Minibinder variants against a Flavobacteriaceae winged helix protein

The binder covers a patch of strands and loops where a tyrosine and several nonpolar side chains lie beside arginines and lysines, and it reaches across to the target's N-terminal segment. The target is the conserved virulence factor B-like winged helix domain-containing protein from Flavobacteriaceae.

Target sequence: MVASSRLSKFLNNESVNFRVNEEVSLLVYRRSELGWDVVVNNMHRGLIFNSDVFQKIQVGDALQGFVKQIRPDKKLDIVLQPMGLKALEPAADQIFQALQEQGGFLKLNDSSSPEEIRSLLSMSKKTFKKAVGTLYKDKKITLEEDGIYMVTKTP

Starting binder, 64 residues in two helices: QEEDREALAMELIQLREELIEVLRLRRENEGSAGAKIIERRLEEAAEAWDSAWYRFVFGSEESQ

Here is the predicted structure of the unmutated complex.
Amino acid sequence: MVASSRLSKFLNNESVNFRVNEEVSLLVYRRSELGWDVVVNNMHRGLIFNSDVFQKIQVGDALQGFVKQIRPDKKLDIVLQPMGLKALEPAADQIFQALQEQGGFLKLNDSSSPEEIRSLLSMSKKTFKKAVGTLYKDKKITLEEDGIYMVTKTP
Amino acid sequence: QEEDREALAMELIQLREELIEVLRLRRENEGSAGAKIIERRLEEAAEAWDSAWYRFVFGSEESQ
């Protein structure tokens, strides 16, 4: 019973069925020319490429990361930040900068045309909606019928 | 076929545990006289883990 319990835990299908952007546990065990070799979720081989590292890491580190892709050879490409958040961070920053330049208000909402959004912010409507959602969840803006307003830190 | 996969999985578990132990020893012996020996053991444990992982993943596929 005990031995089959250990084997059943190792063979848990949830541990072997990875999705892109899934959060995973990492153990860094080797520095290589391409990057950092990691054990993923205690059972899978992964690699963090040098070009995807923006923080200090070292052999022996236990970290959290995210699946970038599953390679045909079953290795996992790993990043240390969720994908998509990088794309939204620049767009969210652009919106916040535009708010600052326009005195804390932009006349844009869900009804604004894609052309209007592209003209003012140089982004797609899909990207705009995601970035606005991020800023709203982070309590950096409020959403009104006439547009979006910057929330400023005031005592 | 499933018995072979289970044996390969057990080896992978064992070698992962050895890798973790060597990493622990490396941290505890940083800057000591034994540091070179531990670095060699880490290289060997890492290569053994890689090889066991490869056999686990591709050994099953070859038997089909």

Every structure here is a model, and every effect on binding is computed rather than measured.

In the starting design, the first incumbent, binder L19, L23, A46 and W49 gather around target Y29. Binder D50 hydrogen-bonds to that tyrosine and forms salt bridges with target R30 and R45.

1. R16L, L23H and D50E on the target: probable impairment, and a large one. In the incumbent, binder R16 hydrogen-bonds to the backbone of target N42, and binder L23 rests on target L27 and Y29. The variant cannot be placed reliably. Histidine may be too polar for this patch, and glutamate may overreach the partners of binder D50.

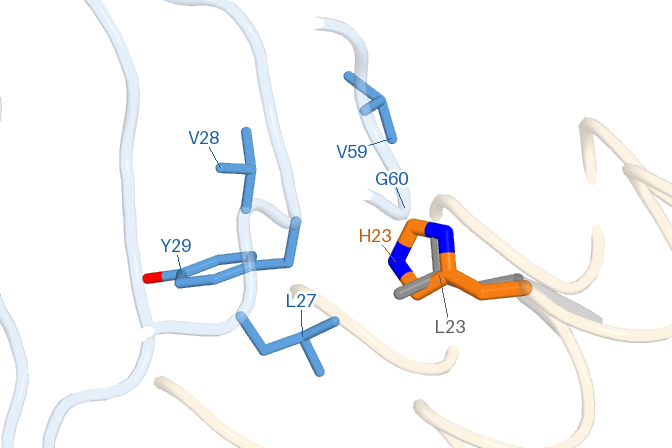
L23H beside target L27, Y29 and V59, with the old side chain gray, the new one orange and target residues blue. Dashes in these pictures mark polar contacts in a single prediction; the description keeps to bonds found in a majority of the models.

2. Swap in E6L, L12I, R26T and V57I and the design ends up a much weaker binder in the prediction. The original residues touch target L7, F10, V59 and K74, respectively, and their replacements' contacts are uncertain. Three of the new side chains are beta-branched, which helices tolerate poorly, although valine already shares that trait.

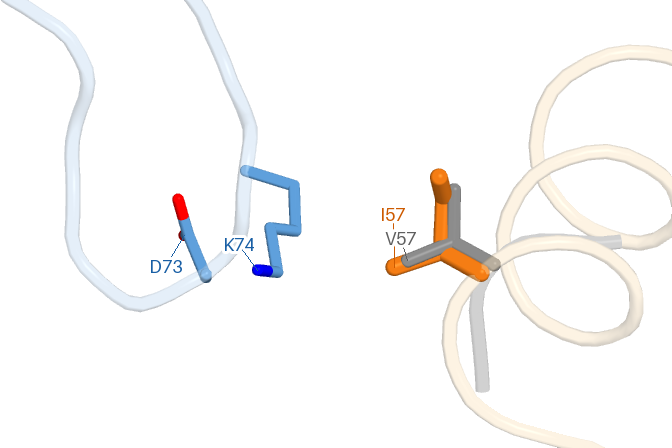
V57I near target D73 and K74, overlaid on the incumbent's pose.

3. Once A9P, A46H and E61S are made, the modeled interaction with the target is severely undermined. Binder A9 and A46 sit against target F10 and Y29, while binder E61 has no lasting partner. No dependable complex emerges. Proline may distort the first helix, and histidine may crowd the tyrosine.

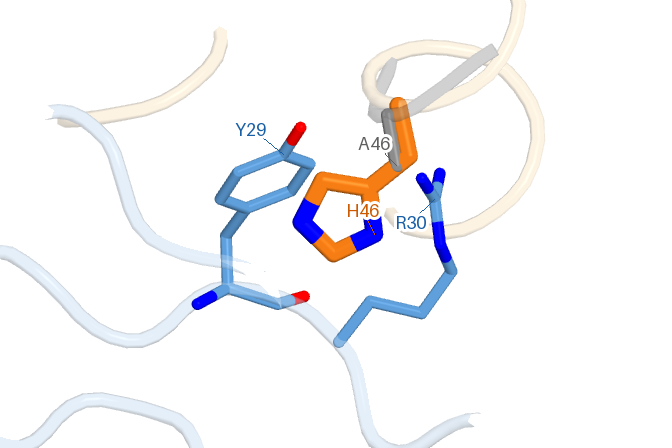
A46H near target Y29 and R30, overlaid on the incumbent's pose.

4. Predicted binding after I13L, R16K and E17R is far worse than that of the incumbent. Binder K16 keeps the hydrogen bond to the target N42 backbone, binder L13 gains contact with target L7, and position 17 stays off the interface. Binder E47 gains a salt bridge to target R30, but binder D50 now lies near the like-charged target D37. Repulsion may contribute, though the contacts do not clearly explain so large a loss.

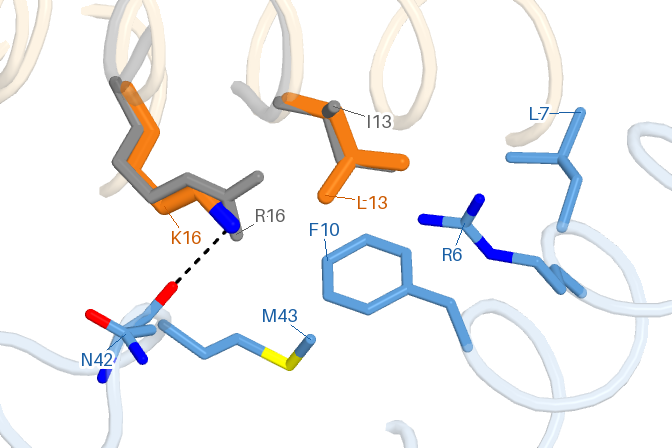
R16K and I13L with target L7, F10, N42 and M43.

5. Quick pass on L12P, L23D, D50S and W53F: seems to hurt predicted binding badly. The incumbent's W53 lies against target H44, R45, K74 and K75, and the variant has no trustworthy placement for comparison. Plausible costs include a proline within a helix, a charge facing target L27, and the loss of the carboxylate that pairs with the target's arginines.

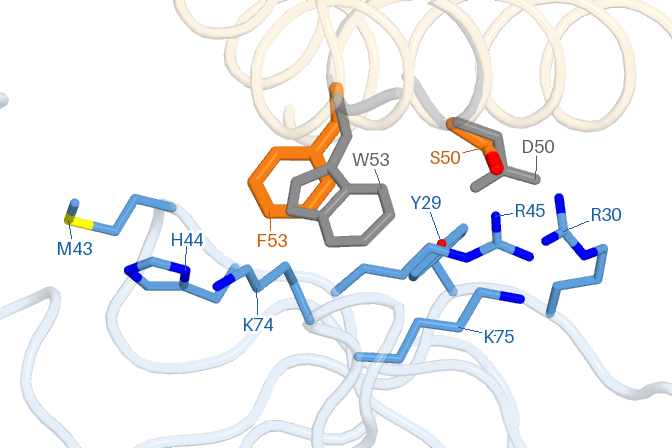
W53F and D50S near target Y29, R30, R45 and K74, overlaid on the incumbent's pose.

6. E6V, M10W and L23N on the target: probable impairment, by a wide margin. Binder V6 only grazes target L7, while binder W10 keeps that contact and adds target S4. Position 23 leaves target L27 and Y29 for V59 and G60, and binder R26 stops packing against target V59. Losing the leucine's nonpolar fit may outweigh gains elsewhere, including a salt bridge from binder R5 to target E14.

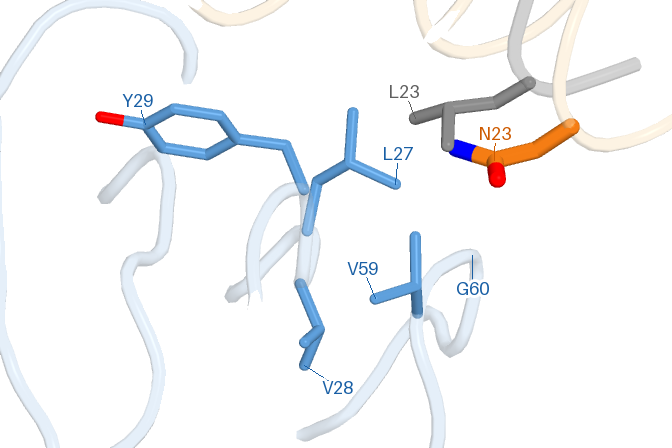
L23N with target L27, Y29, V59 and G60.

7. Swap in L12V, L23M, R26K and D50F and the design is expected to end up a far weaker binder. Its position on the target is unresolved. Three changes roughly preserve their chemistry, but phenylalanine cannot reproduce the hydrogen bond or salt bridges of binder D50, making it a plausible, unproven cause.

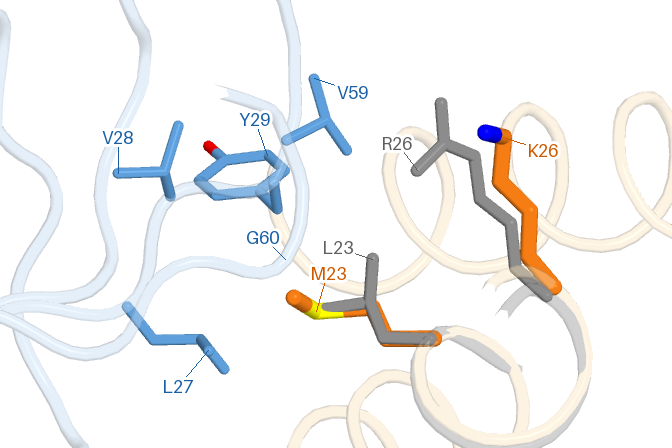
L23M and R26K near target L27, Y29 and V59, overlaid on the incumbent's pose.

8. Once L12A, I20L and A46K are made, the computed interaction is sharply undermined. The old side chains meet target F10, L27 and Y29, respectively, and the new contacts cannot be assigned. Alanine offers less surface for packing, and lysine may bring unwelcome bulk and positive charge near target R30.

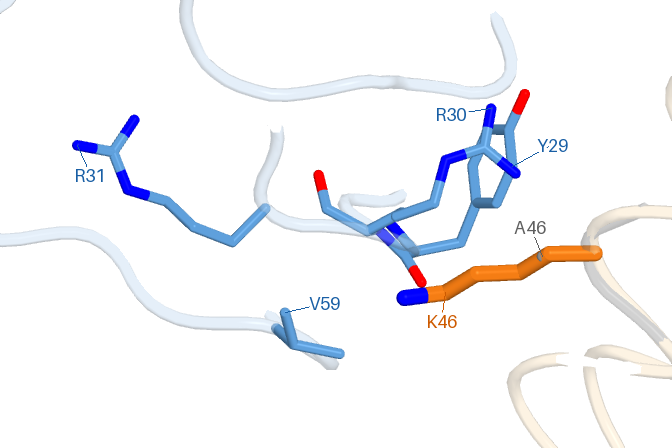
A46K near target Y29, R30 and R31, overlaid on the incumbent's pose.

9. Modeled binding after E6M, R26M, R27E and E61R is much worse than that of the incumbent. Binder M6 keeps target L7 and adds L11, while position 61 remains unengaged. Binder positions 26 and 27 lose their hydrogen bonds to the backbone of target V59 and G60. Extra contact near the target's N-terminus apparently cannot make up for releasing this region.

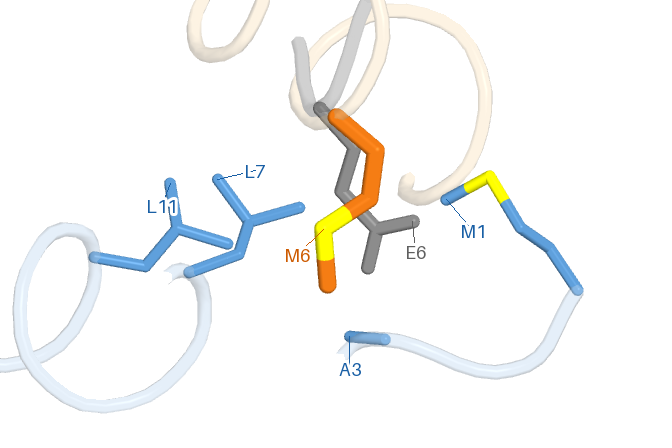
E6M with target M1, A3, L7 and L11.

10. Quick pass on E6D, L42M and F56V: seems to hurt binding greatly in the model. The binder shifts, and its M42 settles against target V59, which the leucine only brushed. The shorter binder D6 and V56 lose target L7 and F10, suggesting that reach matters in this arrangement.

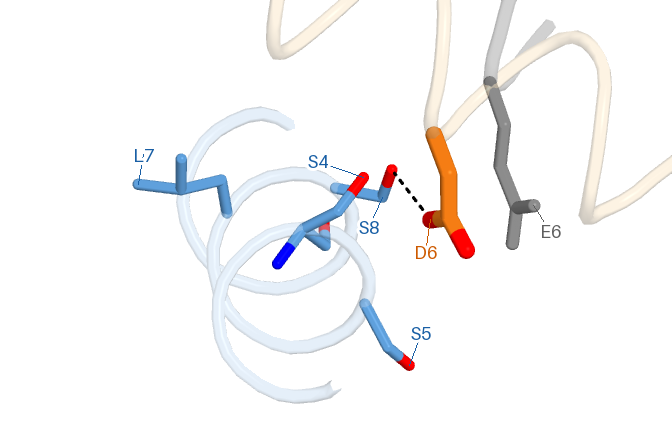
E6D with target S4, S5, L7 and S8.

11. I13L, L19M, R26I and W53E on the target: probable major impairment. The model finds no convincing way to seat this variant. Isoleucine has no side-chain donor to replace binder R26 at the target V59 backbone. Glutamate might seem suited to target R45, K74 and K75, but it gives up the broad ring that lies against them.

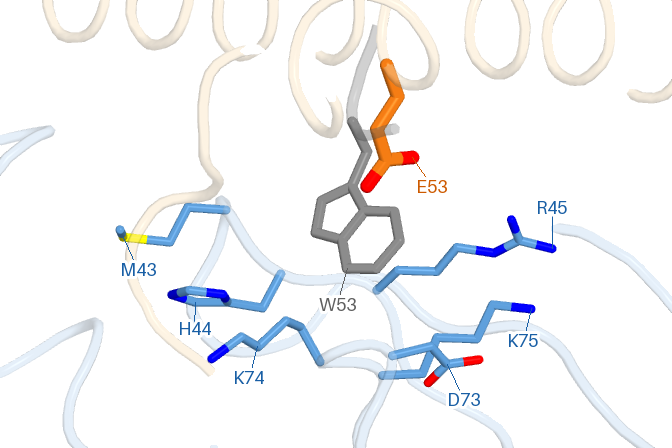
W53E near target H44, R45, K74 and K75, overlaid on the incumbent's pose.

12. Swap in L19I, A46L and E61I and the predicted result is a much weaker binder. Binder L19 and A46 both touch target Y29 in the incumbent, whereas the variant's placement is uncertain. Both replacements remain nonpolar, so altered branching and added bulk around the tyrosine may be the problem.

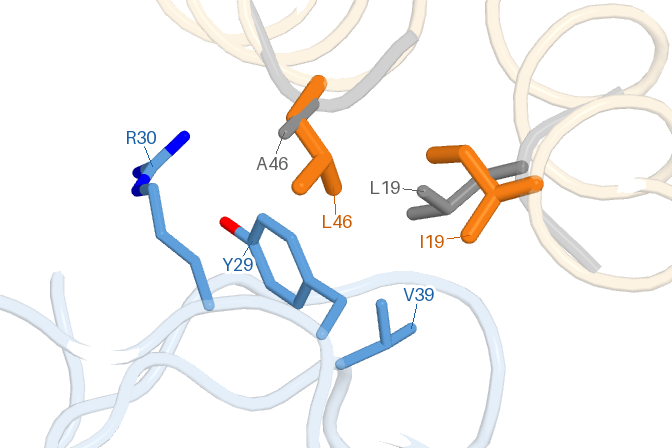
A46L and L19I near target Y29, R30 and V39, overlaid on the incumbent's pose.

13. Once E17K, R27K, D50N and E61D are made, the interaction is predicted to be heavily undermined. Of these binder positions, only 27 and 50 steadily engage the target beforehand, and no reliable contacts are available afterward. Lysine may miss the target G60 backbone. Asparagine resembles aspartate in shape but lacks the charge to pair with target R30 and R45.

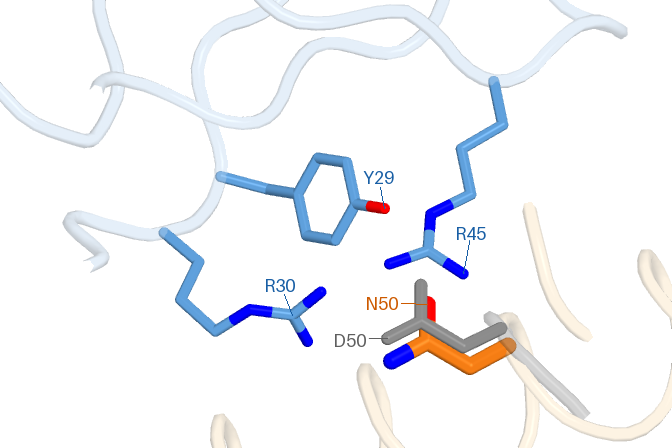
D50N near target Y29, R30 and R45, overlaid on the incumbent's pose.

14. Computed binding after A9Y, L19K and E47Q falls far below that of the incumbent. The complex is too uncertain to read. Tyrosine may overfill the space beside target F10, and lysine puts a charge where leucine meets target Y29. The original binder E47 only skims target R30.

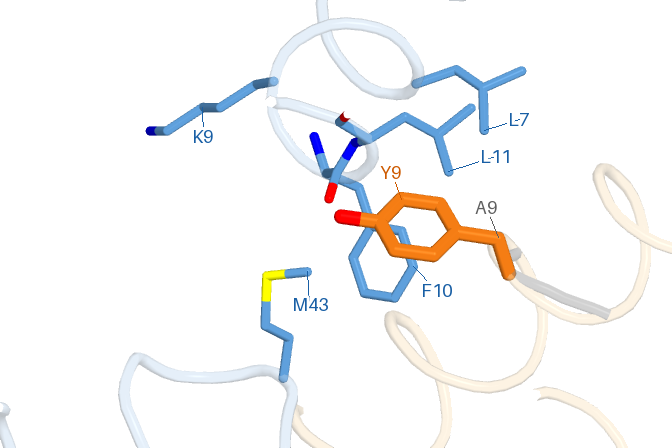
A9Y near target L7, F10 and M43, overlaid on the incumbent's pose.

15. Quick pass on E2R, R16T, I20K and F56Y: seems to help predicted binding. Binder T16 retains the hydrogen bond to the target N42 backbone, and binder K20 trades packing against target L27 for a hydrogen bond to N42. Binder Y56 keeps target F10 and adds a hydrogen bond to target E14. Binder R2 has no steady partner, but binder R5 now pairs with target E14, and binder I13 meets target R6 and L7. The added polar contacts may explain the gain, though no change is isolated. All four carry forward in the new incumbent.

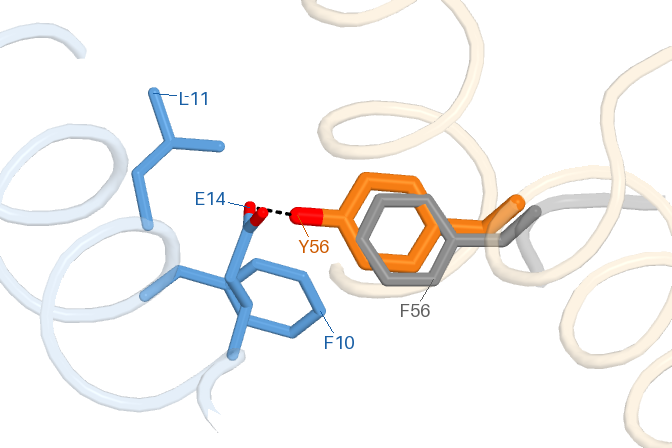
F56Y with target F10, L11 and E14.

16. E6R, D50P and F58M on the target: probable impairment, and a severe one. In the incumbent, binder E6 hardly reaches target L7, and binder F58 rests against target D73 and K74. The variant has no well-defined placement. Proline removes the charge of binder D50 and probably disrupts the second helix too.

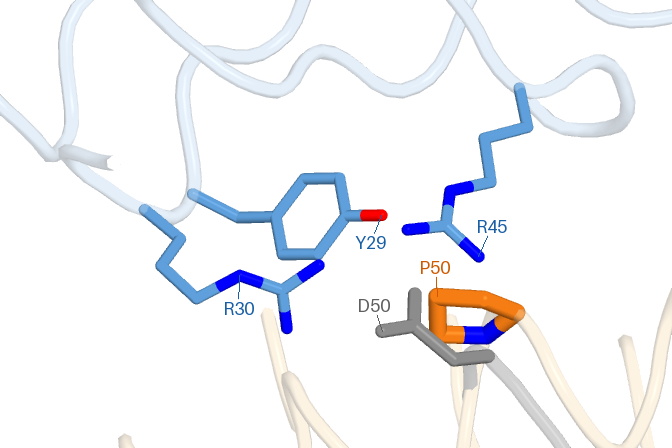
D50P near target Y29, R30 and R45, overlaid on the incumbent's pose.

17. Swap in W49F, W53Y and S60V and the design ends up a stronger binder in the model. Binder F49 keeps target Y29, V39 and R45 and adds M43 and H44. Binder Y53 exchanges target K75 for M43 and hydrogen-bonds to the target K74 backbone, while position 60 stays free. The binder shifts: its L12 reaches target M43, its T16 meets target V39, and its Y56 hydrogen-bonds to target S15. Binder R5, A9 and M10 let go of target E14, F10 and L7. The smaller rings may allow a closer fit on the strands, though the three changes are only tested together. This variant becomes the incumbent.

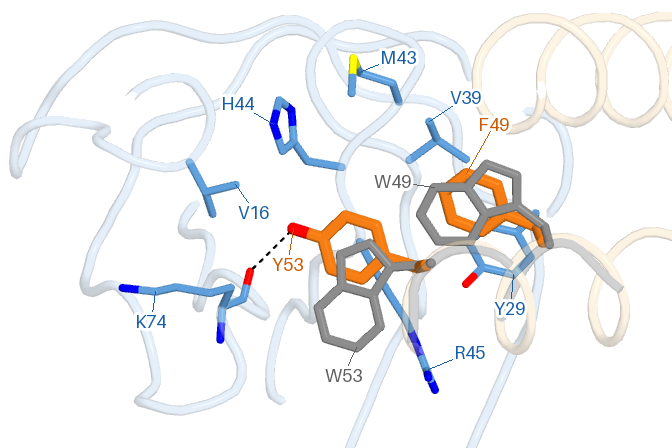
W53Y and W49F with target Y29, V39, M43, H44, R45 and K74.

The best design overall is variant 17, which carries E2R, R16T, I20K, W49F, W53Y, F56Y and S60V. It is predicted to bind better than the start, and its interface is modeled with confidence.

Final sequence: QREDREALAMELIQLTEELKEVLRLRRENEGSAGAKIIERRLEEAAEAFDSAYYRYVFGVEESQ

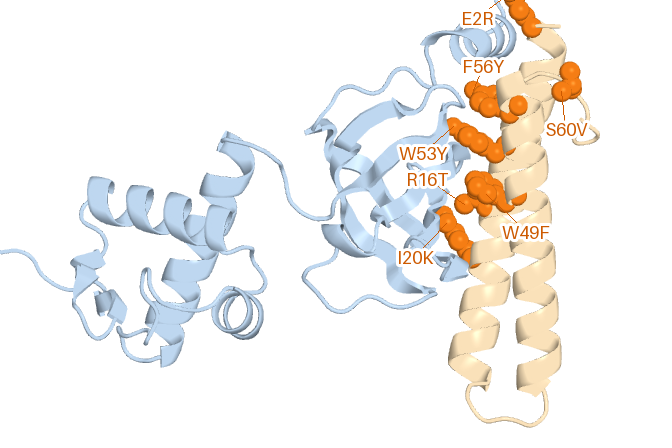
The final complex, with the target pale blue, the binder pale orange and side chains that differ from the start as orange spheres.

The predictions favor a close nonpolar fit around target Y29, supplied by binder L19, L23, a small A46 and F49. They favor aspartate at binder position 50, where it joins target Y29, R30 and R45. Every variant replacing it fares much worse, although, as with all these preferences, the evidence comes from combined changes.

Around this center, the favored design combines packing with hydrogen bonds. Binder Y53 engages the target K74 backbone, binder Y56 engages target S15, and binder T16 and K20 engage target N42. Binder L12, R26, V57 and F58 cover target M43, V59, K74 and D73, respectively. The predictions argue against helical prolines, bulk at binder position 46, polar replacements at 19 or 23, and nonaromatic residues at 53 or 56. They also disfavor gaining contact near the target's N-terminus at the expense of the surface around target Y29 and V59.